The starting design was a helical minibinder of 92 residues, modelled against a bacterial DUF433 domain-containing protein.

Target sequence: MAFDRISVDPDICQGQPTIRGTRITVAVILRMIASGMTPQEIAQDYPELTEEDVRQAAAYGAWLASEQSRPYPS

Starting design: SRELALRLVELFEEAIEAVREDKGPDLEEYEEAVEFAVRLIKEGEYDLVAGIIAYLYLELVEIAEEDDEEIDEETEEALEDLREALREFAEQ

Computed backbone of the complex, before any changes:
Amino acid sequence: MAFDRISVDPDICQGQPTIRGTRITVAVILRMIASGMTPQEIAQDYPELTEEDVRQAAAYGAWLASEQSRPYPS
Amino acid sequence: SRELALRLVELFEEAIEAVREDKGPDLEEYEEAVEFAVRLIKEGEYDLVAGIIAYLYLELVEIAEEDDEEIDEETEEALEDLREALREFAEQ
């Protein structure tokens, strides 16, 4: 799976994942989705986003959670 | 896929119940999220389901680790099963 719309840059939003070319973080997008917003509604609120950007942010969030969610040392 | 998204919702419900019984948090918001996720599955929006579950999974982990008390073994297993399902979804 490719996340070609996701950018991670230490100088942008303190290294938080964002949509490429924007300062909109994956975390913000996930919060909006969890509150019941559709990709269409999100794209209306943030015209720089496409519905595909929102869908990639959701898939990226799932991958990231699966990699980070076990803070216990091995 | 639909099967993986349905599995995410099922495992999330199990994790909610386990955390509720162990720690006793207010589950109203999570129950509403389950209902929304079910509707998204019917609409074929599987990536959105994964995103919601991932976000709320991280919140559940924080709740489960909130005190010094040992996490219930059933709660730990439910959260781990959910994490593995999220990873499996991301790898397809």
């Amino acid at each position: 799976m490719a996340f070609d719309r996701i950018s991670v840059d230490p100088d942008i939003c303190q290294g938080q994942p964002t949509i490429r070319g924007t300062r909109i973080t994956v975390a913000v997008i996930l919060r909006m989705i969890a509150s019941g917003m559709t990709p269409q509604e999100i794209a209306q609120d943030y015209p720089e986003l496409t519905e595909e950007d929102v869908r990639q942010a959701a898939a990226y969030g799932a991958w990231l959670a699966s990699e980070q969610s076990r803070p216990y040392p091995s | 896929s639909r099967e993986l998204a349905l599995r995410l919702v099922e495992l999330f419900e199990e994790a909610i119940e386990a955390v509720r019984e162990d720690k006793g948090p207010d589950l109203e918001e999570y129950e509403e999220a389950v209902e929304f996720a079910v509707r998204l599955i019917k609409e074929g929006e599987y990536d959105l389901v994964a995103g919601i579950i991932a976000y709320l999974y991280l919140e559940l982990v924080e709740i489960a680790e909130e005190d010094d008390e040992e996490i219930d073994e059933e709660t730990e297993e439910a959260l781990e099963d959910l994490r593995e399902a999220l990873r499996e979804f991301a790898e397809q």

The binder's third helix lay across two helical stretches of the target, placing Leu48, Ile52 and Tyr55 against the region around target Leu30 and Ile33, and Ala54 and Leu58 against target Ala62 and Ala65. Its fourth helix lay beside target Ala62, Trp63 and Ser66, while its Glu45 formed a salt bridge with target Arg55. All structures and changes in binding described here were computed, not measured. Substitutions were always made in the binder, and each candidate was compared with the best design up to that point, called the parent sequence.

With glutamine in place of Phe36, the predicted strength of binding grew. The phenylalanine, on the second helix, had rested against target Gly36. Glutamine kept that contact, reached target Ala34 and hydrogen-bonded to the backbone of target Ile33, suggesting that exposed backbone here suited an amide better than a ring. The pose also shifted, moving binder Tyr55 from target Ala34 toward Ala27 and loosening other contacts, so the hydrogen bond may not have been the whole cause. This candidate became the parent sequence.

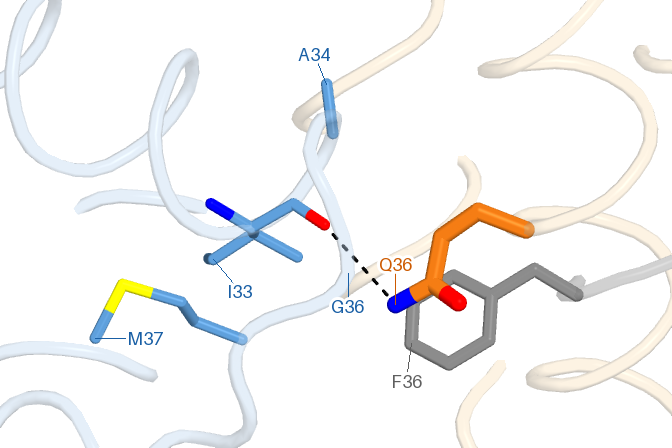
Glutamine in place of Phe36, with the old side chain in gray, the new one in orange, and target Ile33, Ala34, Gly36 and Met37 in blue. The close-ups each come from a single predicted structure, whose polar contacts are dashed; a bond that most other predictions lack is treated as absent in the text.

The predicted outcome of valine in place of Ala90 was a gain in binding. From the fourth helix, alanine had only grazed target Ala62 and Ser66, whereas valine packed against both and against Trp63. Its extra methyl groups probably filled spare room, and the substitution was retained.

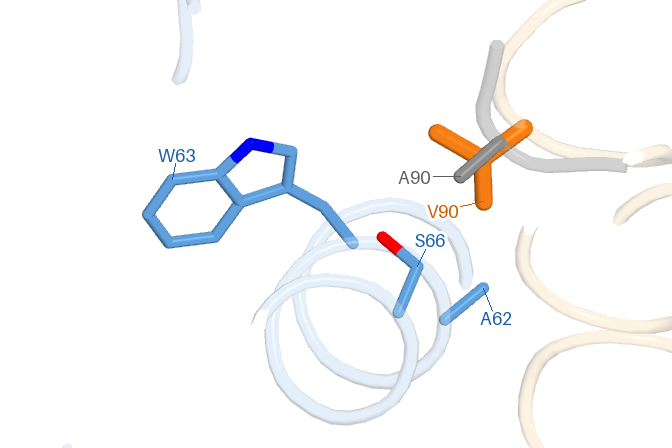
Valine in place of Ala90, beside target Ala62, Trp63 and Ser66.

For valine in place of both Asp47 and Leu48, leucine in place of Ile52 and isoleucine in place of Leu86, the model indicated improved binding. Val47 settled on target Ala59, where the aspartate had merely brushed Ala58. Val48 kept target Ile33 and traded Pro39 for Arg55, Leu52 stayed on target Ile33 and Ala34, and position 86 remained in loose contact. Removing a charge from beside the target's alanines plausibly helped, although no substitution was isolated. All four were carried forward.

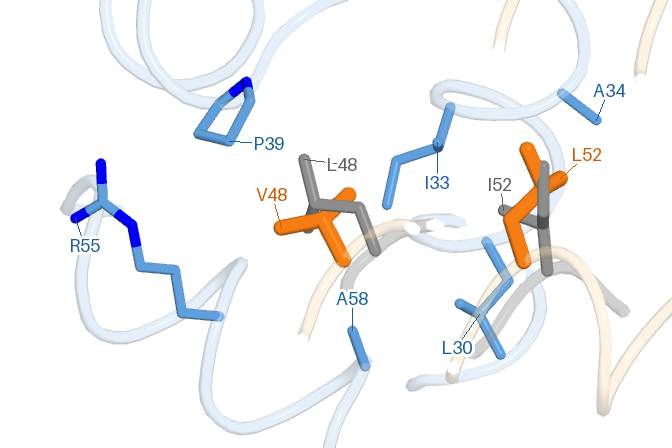
Valine in place of Leu48 and leucine in place of Ile52, with target Leu30, Ile33, Ala34, Pro39, Arg55 and Ala58.

With tyrosine in place of Ala54, predicted binding weakened sharply. The alanine had sat directly on target Ala62; the ring lay instead against Gly61 and Ala65. Binder Leu58 lost target Ala65, and binder Arg87 lost a hydrogen bond to the backbone of target Ser66. The helices seemed to approach too closely here for a bulky residue, and the parent sequence was kept.

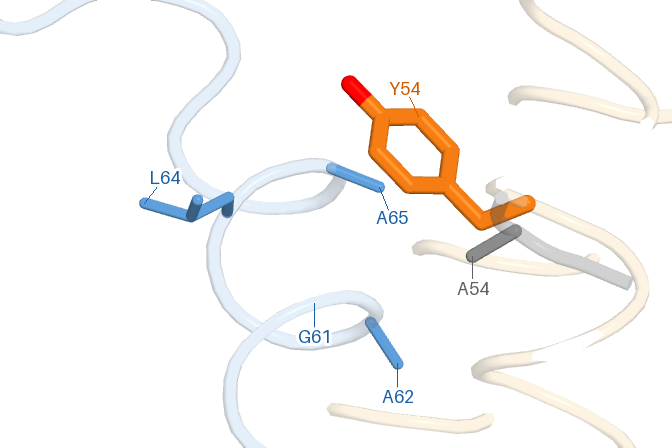
Tyrosine in place of Ala54, near target Gly61, Ala62, Leu64 and Ala65.

The computed result of glycine in place of Ala54, phenylalanine in place of Leu58 and leucine in place of Glu76 was a gain in binding. Leu58 had packed only on target Ala65, but the phenylalanine spread across Leu64, Ala65, Gln68, Ser69 and Arg70, where the target helix gave way to a loop. Gly54 hardly met the target and Leu76 made no lasting contact, while binder Ile86 now packed on target Ala65 and Ser66. The broad aromatic contact was a likely contributor, perhaps helped by the room glycine left, but their effects could not be separated. All three entered the parent sequence.

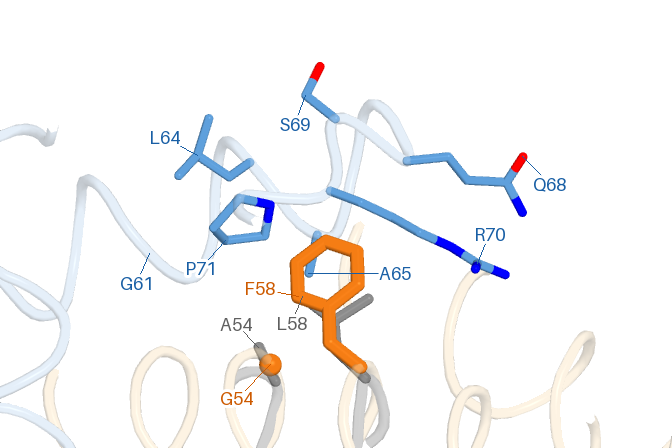
Phenylalanine in place of Leu58 and glycine in place of Ala54, with target Gly61, Leu64, Ala65 and Gln68 to Pro71.

Modelling of isoleucine in place of Leu52, with leucine in place of both Phe58 and Ile86, pointed to impaired binding. Position 52 kept its partners, but Leu58 held only target Ala65 and Gln68, and Leu86 drew back from target Ala62, Ala65 and Ser66. Thinner packing at these two positions probably outweighed a new salt bridge between binder Arg87 and target Glu67. The candidate was set aside.

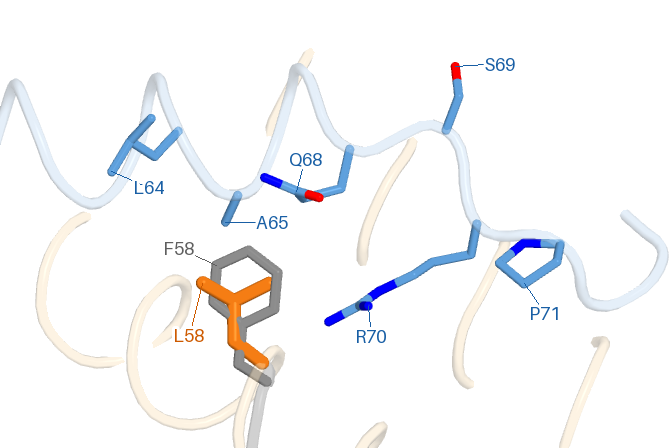
Leucine in place of Phe58, with target Leu64, Ala65 and Gln68 to Pro71.

With glycine in place of Ala50, leucine in place of Glu62 and phenylalanine in place of Ile86, the expected strength of binding fell steeply. Gly50 and Leu62 made only glancing contacts, and Phe86 met the same target residues as the isoleucine. However, binder Arg83 lost its hydrogen bond to the backbone of target Ser66, and binder Val90 left target Trp63. The ring may have displaced the fourth helix, or glycine may have destabilized the third. None of the substitutions was kept.

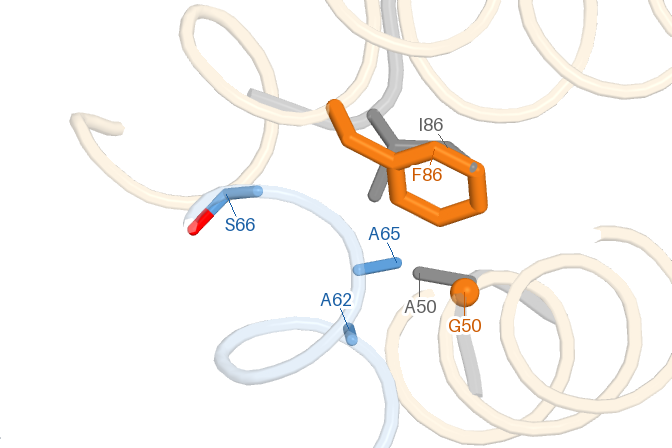
Phenylalanine in place of Ile86 and glycine in place of Ala50, with target Ala62, Ala65 and Ser66.

The predicted outcome of serine in place of Arg83 was a loss of binding. From the fourth helix, arginine had hydrogen-bonded to the backbone of target Ser66 and lain against Gln68. Serine, apparently too short for either role, scarcely reached Gln68, and binder Ile86 also lost target Ala62. Arginine was retained.

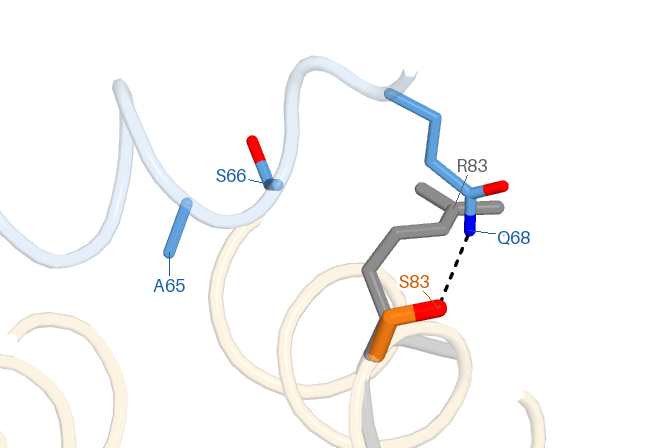
Serine in place of Arg83, near target Ala65, Ser66 and Gln68.

For arginine in place of Glu21, histidine in place of Tyr30 and glutamate in place of both Gln36 and Arg87, the model indicated weaker binding. Positions 21 and 30 had no stable target contact before or after, and position 87 stayed on target Ser66. Glu36 still touched target Gly36 but lost the hydrogen bonds that glutamine by then made to the backbone of target Ile33 and Met37. A carboxylate cannot donate to backbone carbonyls, which offered a likely, though not isolated, explanation. The parent sequence stood.

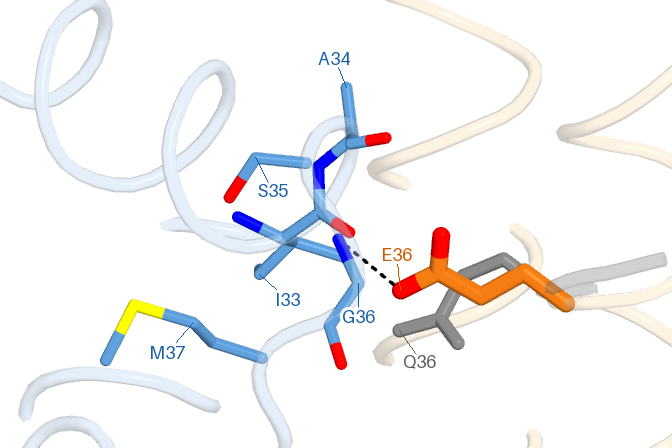
Glutamate in place of Gln36, beside target Ile33 to Met37.

With aspartate in place of Glu45, arginine in place of Phe58, leucine in place of Glu65 and phenylalanine in place of Arg83, predicted binding declined. Asp45 preserved the salt bridge to target Arg55 but lost Pro39, and Arg58 gave up nearly all of the ring's packing. Leu65 exchanged a salt bridge with target Arg70 for contact with Tyr72 and Pro73, while Phe83 lay on target Ser66 and Ser69 without the backbone hydrogen bond. The new nonpolar contacts apparently did not repay these losses, and the candidate was dropped.

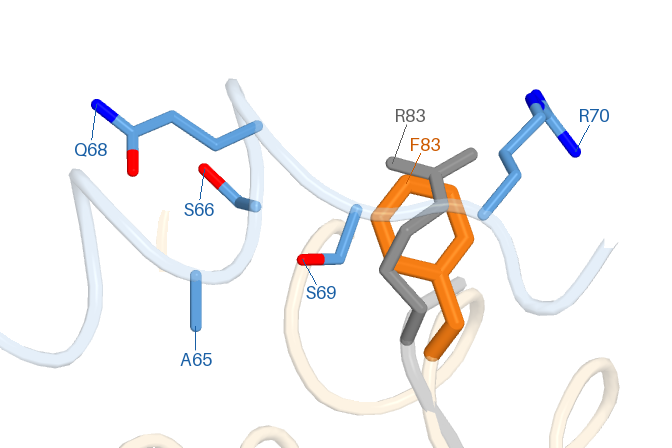
Phenylalanine in place of Arg83, with target Ala65, Ser66, Gln68, Ser69 and Arg70.

The computed effect of threonine in place of Leu40 was a loss of binding. This second-helix leucine had only skimmed target Ile33 and Pro39, and threonine made no steady contact. Nearby, binder Gln36 lost its packing on target Gly36 and its hydrogen bond to Met37, suggesting that leucine helped to position it. Leucine was kept.

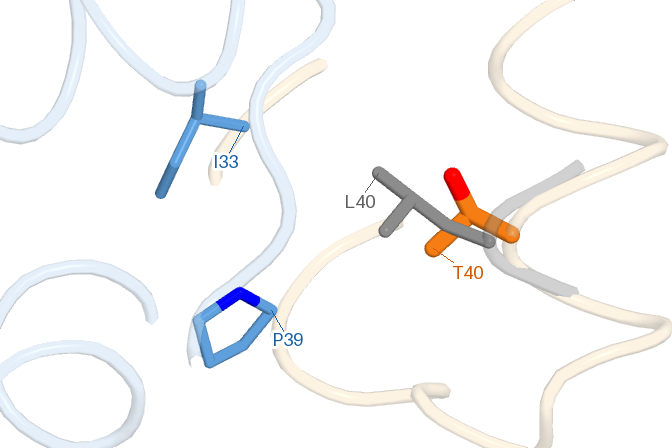
Threonine in place of Leu40, near target Ile33 and Pro39.

Modelling of leucine in place of Val47 pointed to impaired binding. Near the start of the third helix, valine had covered target Ala58 and Ala59, whereas leucine met only Ala59. A side chain branching close to the backbone seemed to fit this shallow surface better, and valine remained.

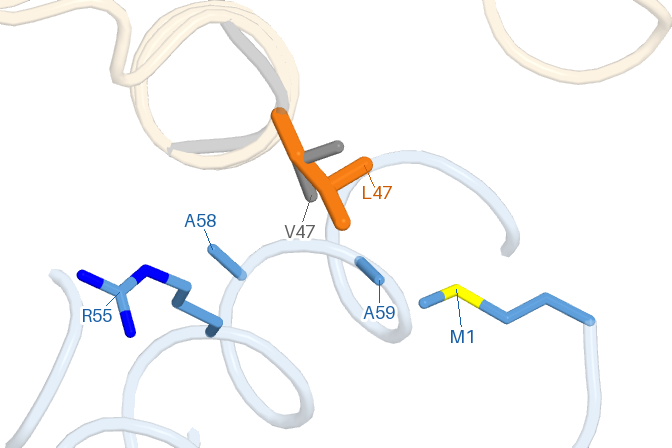
Leucine in place of Val47, with target Met1, Arg55, Ala58 and Ala59.

With leucine in place of Val61, the predicted strength of binding was essentially unchanged. Valine had lightly touched target Arg70, and leucine touched Gln68 just as lightly, as suited a position at the interface's edge. The parent sequence was left as it was.

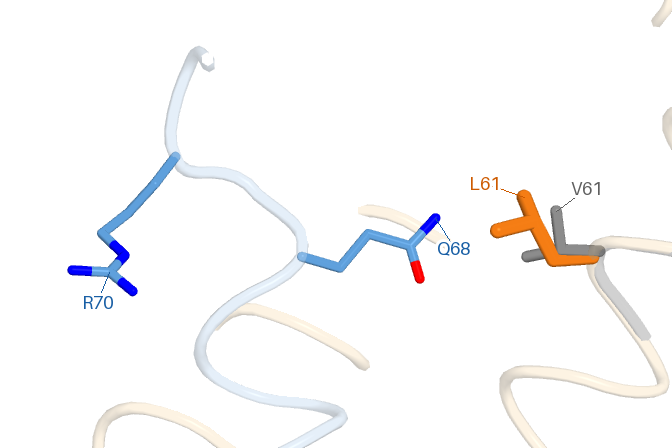
Leucine in place of Val61, near target Gln68 and Arg70.

The predicted outcome of arginine in place of Gly51 was a severe loss of binding. In the middle of the third helix, glycine had faced target Leu30, Ala58 and Ala62. With arginine, no reliable bound arrangement emerged, so its contacts could not be described. Presumably this nonpolar junction had no room for a long, charged side chain, and glycine stayed.

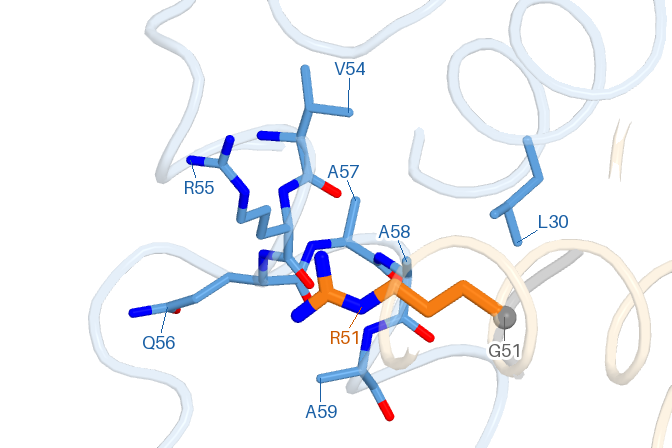
Arginine in place of Gly51, laid onto the parent's pose, with target Leu30 and Val54 to Ala59.

For tyrosine in place of Val47, the model indicated weaker binding. The ring kept target Ala59 and reached Met1 but left Ala58, which binder Val48 took up. As with leucine, extra reach did not appear to replace compact packing, and the substitution was discarded.

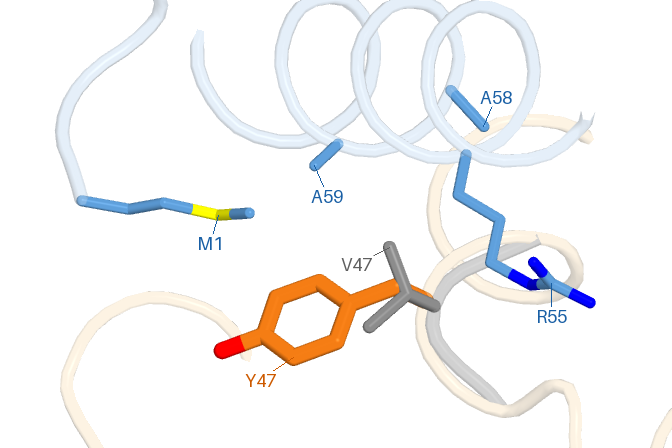
Tyrosine in place of Val47, with target Met1, Arg55, Ala58 and Ala59.

With leucine in place of Ala50, predicted binding dropped markedly. Leucine pressed on target Ala62, which the third-helix alanine had only grazed, but binder Val47, Phe58 and Ile86 lost target Ala58, Leu64 and Ala62, respectively. The larger side chain probably acted as a wedge, and it was not adopted.

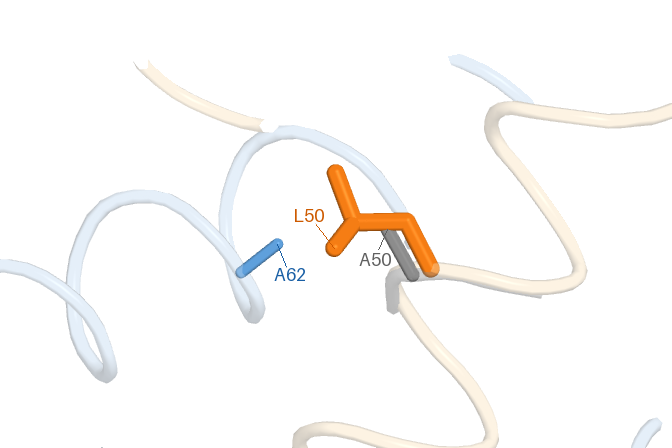
Leucine in place of Ala50, beside target Ala62.

The computed result of valine in place of Ala50 was a loss of binding. Valine likewise packed on target Ala62, while binder Val47, Arg83 and Ile86 each lost a contact. The penalty was milder than with leucine, consistent with crowding that grew with side-chain size. Alanine was retained.

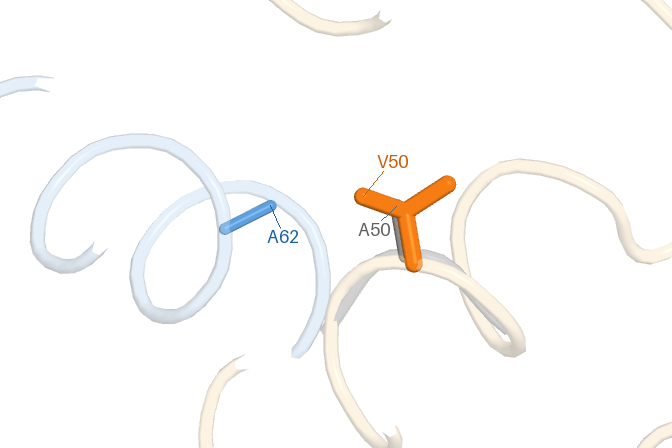
Valine in place of Ala50, beside target Ala62.

Modelling of isoleucine in place of Val47 pointed to little change in binding. Isoleucine kept target Ala59 and exchanged Ala58 for Arg55. Unlike leucine and tyrosine, it shares valine's branching at the beta carbon, which may explain why it was tolerated. The parent sequence again stood.

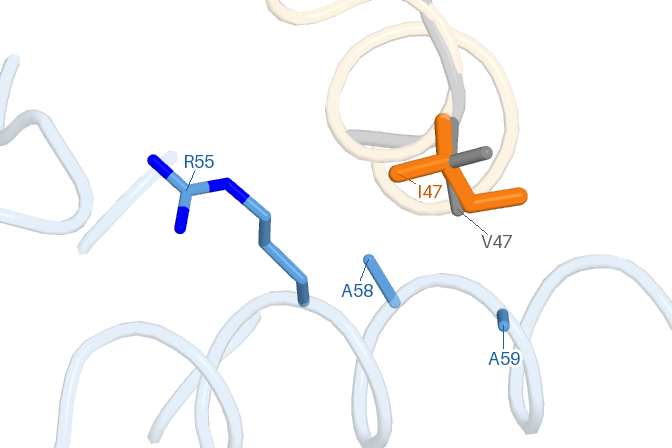
Isoleucine in place of Val47, with target Arg55, Ala58 and Ala59.

The best design overall was thus the candidate that introduced Gly54, Phe58 and Leu76, having inherited Gln36, Val47, Val48, Leu52, Ile86 and Val90. It was predicted to bind far better than the starting design, and its interface was modelled with confidence.

Final design: SRELALRLVELFEEAIEAVREDKGPDLEEYEEAVEQAVRLIKEGEYVVVAGLIGYLYFELVEIAEEDDEEIDEETLEALEDLREAIREFVEQ

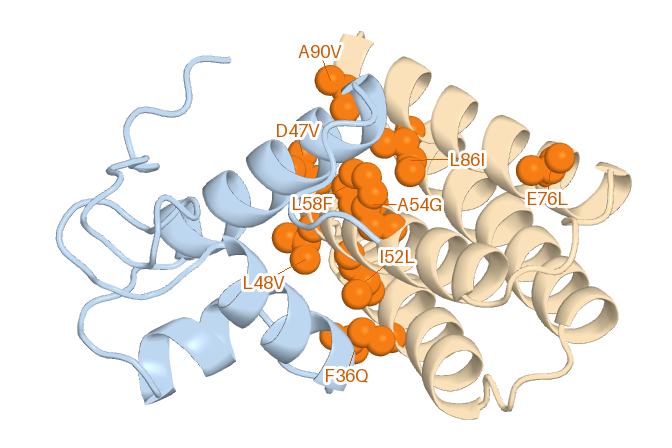
The whole final complex, with the target in pale blue, the binder in pale orange and the side chains that differ from the start as orange spheres.

Taken together, the predictions favored a binder with very small residues where its third helix crossed the target's alanine-rich face: alanine at 50, glycine at 51 and glycine or alanine at 54. Around these, they favored fitted nonpolar side chains, with valine or isoleucine at 47 against target Ala59, and Ile86 and Val90 against target Ala62 and Ser66. Binder Val48, Leu52 and Tyr55 covered the target helix bearing Leu30 and Ile33, and Phe58 spanned target Leu64 to Arg70, although these choices were not tested singly.

At the margins, the predictions favored hydrogen-bond donors able to reach the target's backbone, namely Gln36, apparently supported by Leu40, and Arg83. The best design also paired its Glu45 and Glu65 with target Arg55 and Arg70. The changes to avoid were added bulk at 50, 51 or 54, leucine or tyrosine at 47, and removal of those donors, since a new local contact often came at the expense of several others across the interface.